The starting design was an antibody Fv that sat across a largely hydrophobic face of its target, an SCP2 domain-containing protein from Gammaproteobacteria. Every structure and outcome described here was predicted by computer, and none was tested in the lab.

Target sequence: MSVEKIFEKLEQSFNAEAAQGLDLVFQFNIEDDKTYHLVINDGTCKLHEGAHDDPSVTLIMNSETLEEVVSGETDGMQAFMAGQLRAEGDMMLATKLGDLFKMG

Starting design: VH: EVQLQESGPSLVKPSQTLSLTCSVTGDSRIIKSLSWIRKFPGNKLEYMGYILSGRYIDYHPSLKSRISITRDTSKNQHYLQLSSVTTEDTATYYCANLNEFYWGEGTLVTVSA VL: DIVLTQSPATLSVTPGDSVSLSCRASQSDVFFLHWYQQKSHESPRLLIKYTKMLSSGIPSRFSGSGSGTDFTLSINSVETEDFGMYFCQQLSFDGVTFGGGTKLEIK

Backbone model:
Amino acid sequence: MSVEKIFEKLEQSFNAEAAQGLDLVFQFNIEDDKTYHLVINDGTCKLHEGAHDDPSVTLIMNSETLEEVVSGETDGMQAFMAGQLRAEGDMMLATKLGDLFKMG
Amino acid sequence: EVQLQESGPSLVKPSQTLSLTCSVTGDSRIIKSLSWIRKFPGNKLEYMGYILSGRYIDYHPSLKSRISITRDTSKNQHYLQLSSVTTEDTATYYCANLNEFYWGEGTLVTVSA
Amino acid sequence: DIVLTQSPATLSVTPGDSVSLSCRASQSDVFFLHWYQQKSHESPRLLIKYTKMLSSGIPSRFSGSGSGTDFTLSINSVETEDFGMYFCQQLSFDGVTFGGGTKLEIK
């Protein structure tokens, strides 16, 4: 599955109710593809290509790990502990990704 | 290298607002978020809340009605305000980054008539 | 909130003893568990991050283990500079909480 399709699936799983009152940027550095970022603003979610000037958290993984996490085959916490997923920035915020998107 | 330092009054009267400043020195770009933690007499630590880049603020629910955490990026300073204090708010107050594990030295605030 | 229960509350030992400090979580959905040492009039000092990763500059006599709800900080051959308070800290969806602490004191 292409990275673009994986992010499309992720956007479709967005939980707007859980995102009320949030103003966040999640950046995704996909090691074998491009950098992307998701802008979450008060219950809305929009994907952009490229790096953001000031992301709240940056997640680093390859496209295989991205697909496994988005599909629910691999838990994001397990991927992090295994070194398949790395994070920079606010780790507390990184834990909110599972609340904002219904993966699986 | 980053250093965090709390400052503010050491004595506050009941019903007043406790106001503290956390100054960030060194490479302040490393510190993207800042938490406030307090330690009560008896050594209990309580997470109070945090602020991320001035946009996202999370408060502990027990303090939500009387806590305010703000930031001034031009001064590399963060602020804690706790309103309507009582003697039960007597504690050592710390600012910290809990992602990179930087802690300030702490400042004791006594609430007493 | 996830409650972290540390036991024992006080542990009296002689230098050279080996000890284990317990941190038990009320729920198993803890994402990250860290251990701090705090001596009198000092700020908390990180010892162990992510359950078992030794922080830079911390002696190898300190180690961490555990999973789920049960976490342990071990000190192999306690030295005189090790006396003080020890706290566990967790991060979960519910946010950050700290344990009540264990006081390690000289017998």

Residues are numbered sequentially along each chain, not by an antibody scheme. Heavy-chain Ser33 and Tyr50 hydrogen-bonded to Asp90 in a target loop, with heavy-chain Leu52 and Asn99 packed around it. Nearby, heavy-chain Tyr56 rested on target Leu22, Leu24 and Leu93. Light-chain Phe31, Phe32, Leu91 and Phe93 covered a helical surface formed by target Met77, Phe80, Met91, Met92 and Thr95.

Trial 1 changed light-chain serine 92 to leucine in CDR-L3, and predicted affinity rose. The serine had only grazed target Thr95, whereas leucine packed against it, plausibly a good match for threonine's methyl group. The pose also shifted, bringing light-chain Tyr50 onto target Phe80 and Met91 while light-chain Phe31 slipped off Met77. This design became the current lead.

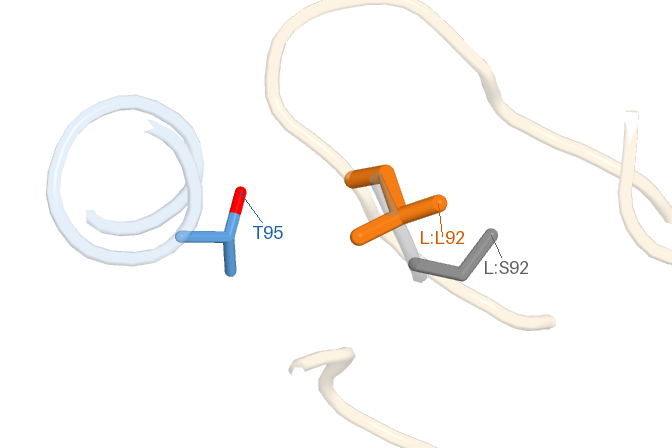
Light-chain serine 92 to leucine beside target Thr95, with the old side chain gray, the new one orange and the target blue. These views use one predicted model apiece and draw its polar contacts as dashes; only those that persist from model to model count as bonds in the text.

In trial 2, light-chain aspartate 94 to tryptophan, also in CDR-L3, brought a predicted loss. The aspartate had been close to another negative charge, target Asp99. Tryptophan removed that pairing but only brushed target Lys96 and Asp99, and some packing on target Met91 and Met92 disappeared elsewhere.

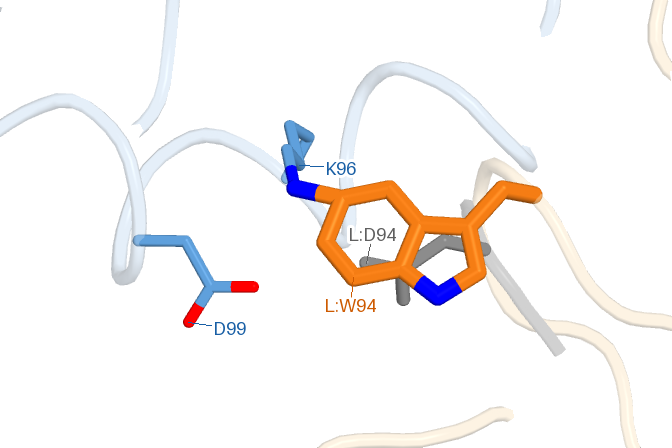
Light-chain aspartate 94 to tryptophan, with target Lys96 and Asp99.

Trial 3 tried light-chain aspartate 94 to tyrosine, which also ranked below the current lead. The ring made only glancing contact with target Asp99. Neither aromatic residue found much to pack against, and with target Lys96 nearby, a negative charge may have suited this spot better than it first appeared. The aspartate stayed.

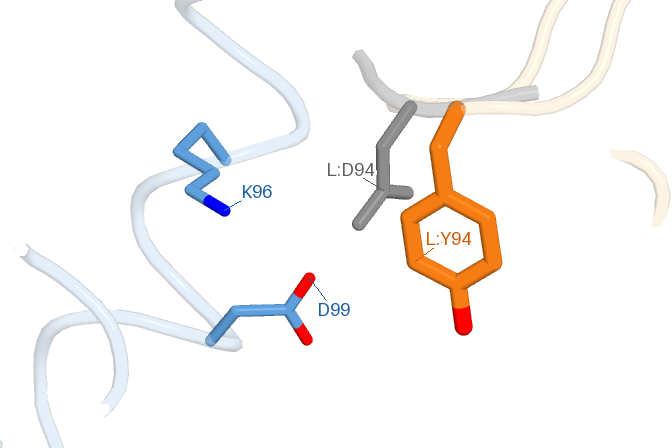
Light-chain aspartate 94 to tyrosine, with target Lys96 and Asp99.

With heavy-chain tyrosine 56 to tryptophan in CDR-H2, trial 4 gave weaker predicted binding. Tyrosine had been resting on target Leu22, and the larger ring also reached Leu24, Leu93, Lys96 and Leu100. However, the pose moved, heavy-chain Arg55 lost its salt bridge to target Asp23, and light-chain packing was rearranged. Those disturbances may have outweighed the extra contact.

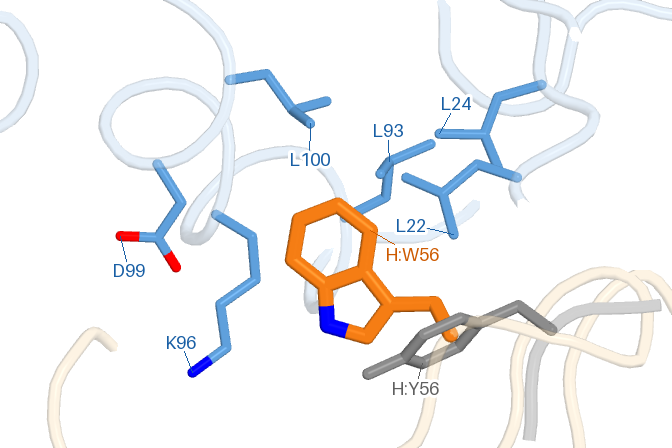
Heavy-chain tyrosine 56 to tryptophan among target Leu22, Leu24, Leu93, Lys96, Asp99 and Leu100.

Trial 5 changed heavy-chain asparagine 99 to serine in CDR-H3, for a predicted gain. Asparagine had hydrogen-bonded to target Asp90 and the backbone of Met91 and Met92. Serine kept only the Met91 bond and packed against Asp90 and Met91. The contacts did not readily explain the gain, though a smaller residue may have fitted more easily here. The mutation was kept.

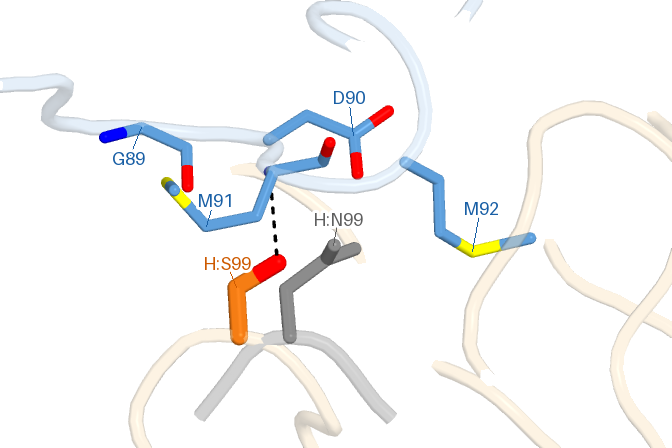
Heavy-chain asparagine 99 to serine, with target Gly89, Asp90, Met91 and Met92.

Trial 6 paired heavy-chain isoleucine 30 to asparagine in CDR-H1 with heavy-chain glutamate 100 to asparagine in CDR-H3, and predicted affinity increased. Position 30, previously without a stable contact, now lay against target Gly89, which position 100 skimmed both before and after. Heavy-chain Lys32 and Leu52 gained packing on target Ser56 and Leu93, respectively. Removing a negative charge near target Asp90 may also have helped, but neither mutation was tested alone. Both were carried forward.

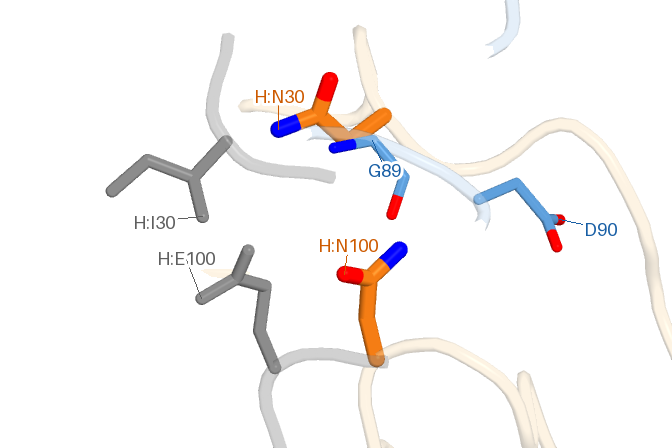
Heavy-chain isoleucine 30 to asparagine and glutamate 100 to asparagine, with target Gly89 and Asp90.

In trial 7, heavy-chain serine 33 to aspartate in CDR-H1 and serine 53 to arginine in CDR-H2 left predicted affinity about level. Position 53 exchanged a faint contact with target Asp23 for a salt bridge to Asp54. Position 33 gave up its hydrogen bond to target Asp90 and put a like charge beside it. The two effects may have cancelled, and neither mutation was kept.

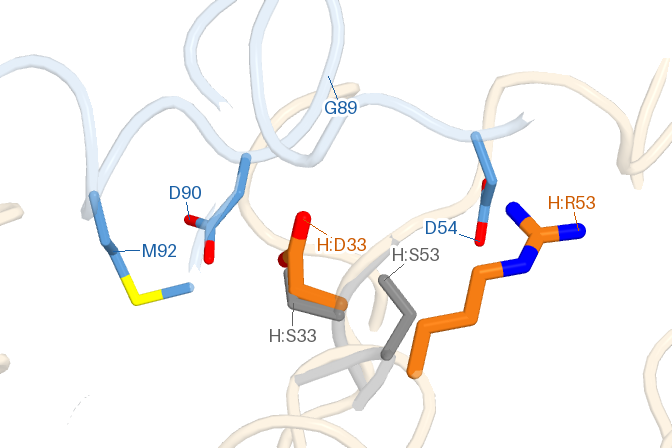
Heavy-chain serine 33 to aspartate and serine 53 to arginine near target Asp54 and Asp90, with the old binder laid onto the new pose.

Trial 8 changed light-chain phenylalanine 93 to tyrosine in CDR-L3, and predicted affinity fell sharply. Phenylalanine had nestled against target Leu22, Leu93 and Lys96, its backbone hydrogen-bonded to Thr95. Tyrosine held no lasting contact, and a salt bridge between light-chain Asp94 and target Lys96 vanished too. The added hydroxyl was probably hard to accommodate in a snug, greasy site. Phenylalanine stayed.

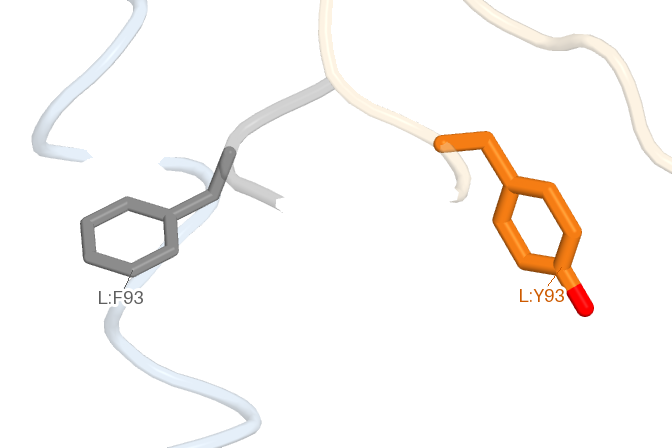
Light-chain phenylalanine 93 to tyrosine, with the old binder laid onto the new pose and no target residue close enough to draw.

Light-chain valine 96 to isoleucine, in CDR-L3, ranked higher in trial 9. Valine had made no consistent contact, while isoleucine, one carbon larger, reached target Met92. That added hydrophobic packing was the likely benefit, and the mutation joined the current lead.

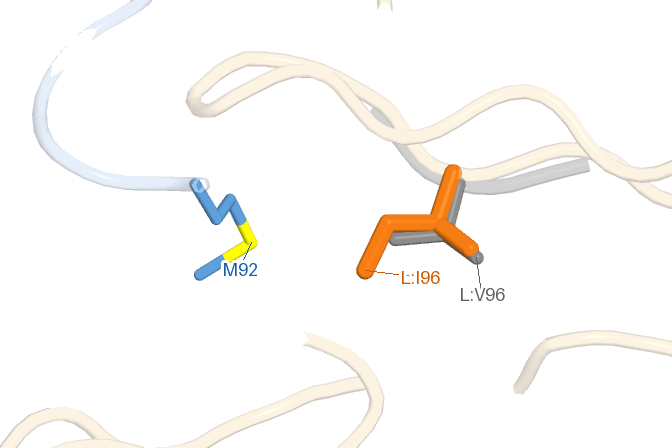
Light-chain valine 96 to isoleucine beside target Met92.

Trial 10 changed light-chain phenylalanine 31 to isoleucine in CDR-L1, with essentially no change in predicted binding. Isoleucine settled against target Met77, which the ring had only grazed, but the closer contact brought no evident advantage. The current lead stood.

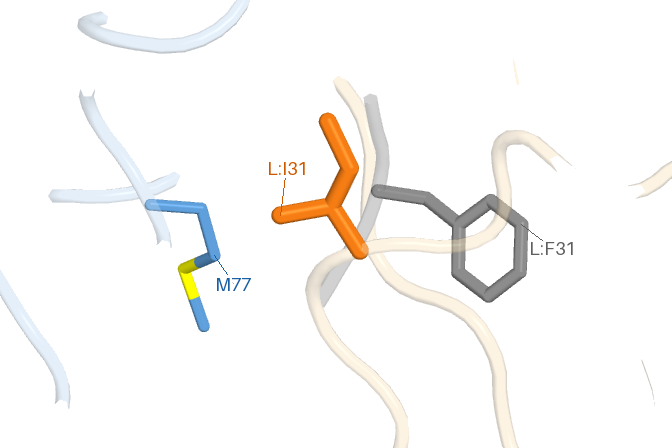
Light-chain phenylalanine 31 to isoleucine beside target Met77.

In trial 11, heavy-chain glycine 54 to aspartate in CDR-H2 ranked about the same. Glycine had scarcely met target Asp23, and aspartate found no regular partner, suggesting that this position contributed little to the interface. Glycine was retained.

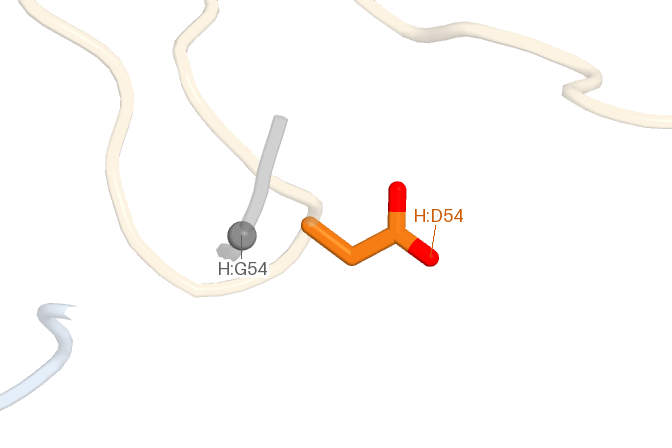
Heavy-chain glycine 54 to aspartate, with the old binder laid onto the new pose and no target residue close enough to draw.

Trial 12 reverted light-chain leucine 92 to serine, and the predicted loss was large. Packing against target Thr95 disappeared, neighbouring light-chain Phe93 came off target Leu22 and Leu93, and heavy-chain Arg55 lost its salt bridge to target Asp23. New heavy-chain hydrogen bonds evidently did not compensate. The leucine, which stayed, seemed to support the interface well beyond its own contact.

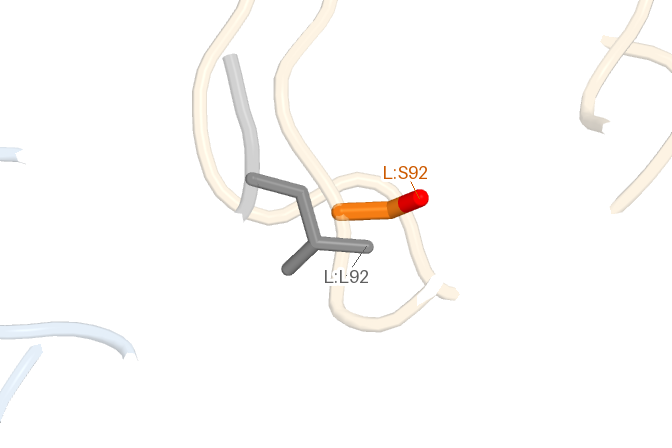
Light-chain leucine 92 to serine, with the old binder laid onto the new pose and no target residue close enough to draw.

Trial 13 combined heavy-chain leucine 52 to arginine in CDR-H2 with light-chain phenylalanine 31 to tyrosine and leucine 92 to asparagine. Predicted binding was far weaker. Arginine kept the contact with target Leu93 and added a salt bridge to Asp90 and a hydrogen bond to the Pro55 backbone, while tyrosine packed against target Met77 and Thr95. But asparagine hardly reached Thr95, the pose shifted, and heavy-chain Ser99 lost its bond to target Asp90. Given trial 12, losing light-chain Leu92 was a plausible cause, though the other mutations could have contributed.

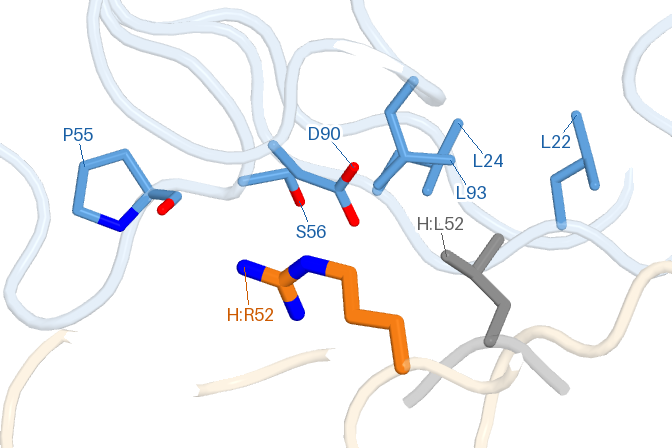
Heavy-chain leucine 52 to arginine, with target Leu22, Leu24, Pro55, Ser56, Asp90 and Leu93.

Trial 14 combined heavy-chain arginine 55 to glycine in CDR-H2, heavy-chain serine 99 to glycine and light-chain phenylalanine 31 to isoleucine. Predicted affinity rose. Removing the arginine sacrificed salt bridges to target Asp23 and Asp42. Position 99 lost its hydrogen bond to target Asp90, although heavy-chain Asn97 formed one instead. The new isoleucine packed against target Met77, as it had without benefit in trial 10, and light-chain Ile96 left target Met92. These contacts did not account for the gain; perhaps the glycines let their loops settle more comfortably. All three mutations were kept.

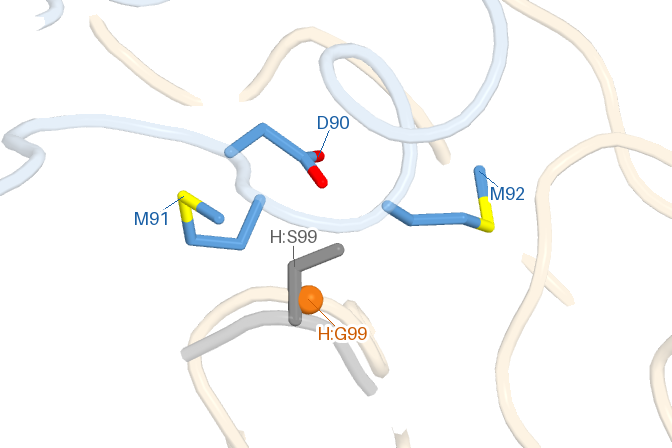
Heavy-chain serine 99 to glycine, with target Asp90, Met91 and Met92.

In trial 15, light-chain lysine 52 to methionine in CDR-L2 left predicted affinity about where it was. Lysine had lightly touched target Met81, and methionine made no sustained contact, so its hydrophobic side chain apparently went unused. It was not adopted.

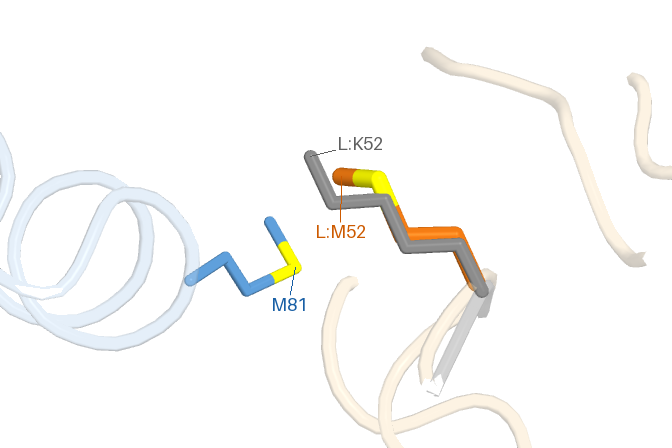
Light-chain lysine 52 to methionine near target Met81.

Trial 16 changed heavy-chain serine 53 to lysine, and predicted binding held steady. Where serine had lacked a stable contact, lysine formed a salt bridge to target Asp54. Charge pairs at an interface's edge often gain little over contact with water, which may have been the case here. Serine remained.

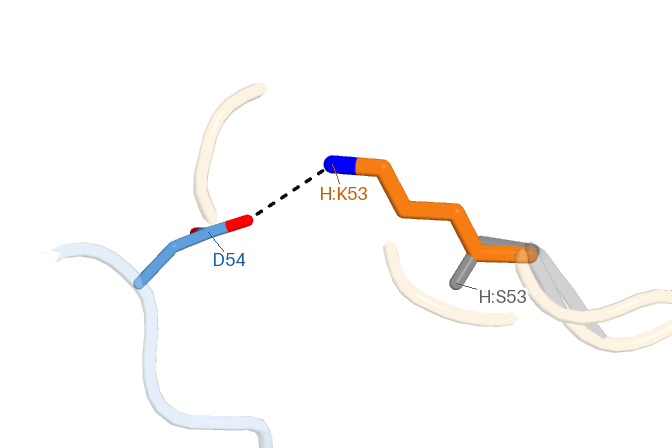
Heavy-chain serine 53 to lysine beside target Asp54.

The best design overall came from trial 14 and ranked far higher than the start. It carried heavy-chain Asn30, Gly55, Gly99 and Asn100, along with light-chain Ile31, Leu92 and Ile96, and its interface was predicted with confidence.

Final design: VH: EVQLQESGPSLVKPSQTLSLTCSVTGDSRNIKSLSWIRKFPGNKLEYMGYILSGGYIDYHPSLKSRISITRDTSKNQHYLQLSSVTTEDTATYYCANLGNFYWGEGTLVTVSA VL: DIVLTQSPATLSVTPGDSVSLSCRASQSDVIFLHWYQQKSHESPRLLIKYTKMLSSGIPSRFSGSGSGTDFTLSINSVETEDFGMYFCQQLLFDGITFGGGTKLEIK

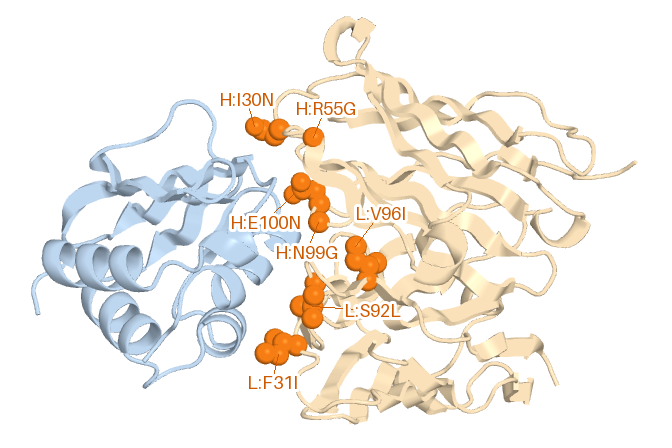
The final complex, with the target pale blue, the binder pale orange and side chains that differ from the start shown as orange spheres.

Against this target, the predictions favored closely fitted hydrophobic side chains in CDR-L3 above all: light-chain Leu92 on target Thr95, and light-chain Phe93 against target Leu22, Leu93 and Lys96. Around them, light-chain Phe32 covered target Met77, Phe80 and Met91, light-chain Leu91 and heavy-chain Tyr50 met target Met92, and heavy-chain Leu52 lay on target Leu93. Isoleucine was preferred to valine at light-chain 96, although its contact did not persist. Near target Asp90, the favored designs offered neutral hydrogen-bond donors, heavy-chain Ser33 and Asn97, with a small residue at heavy-chain 99.

The predictions argued against a small polar residue at light-chain 92, tyrosine at light-chain 93, tryptophan at heavy-chain 56, and aromatic replacements for light-chain Asp94, which ended up paired with target Lys96. Salt bridges from CDR-H2 to the target's acidic residues appeared optional. Overall, the predictions favored keeping the hydrophobic patch well seated over simply adding contacts.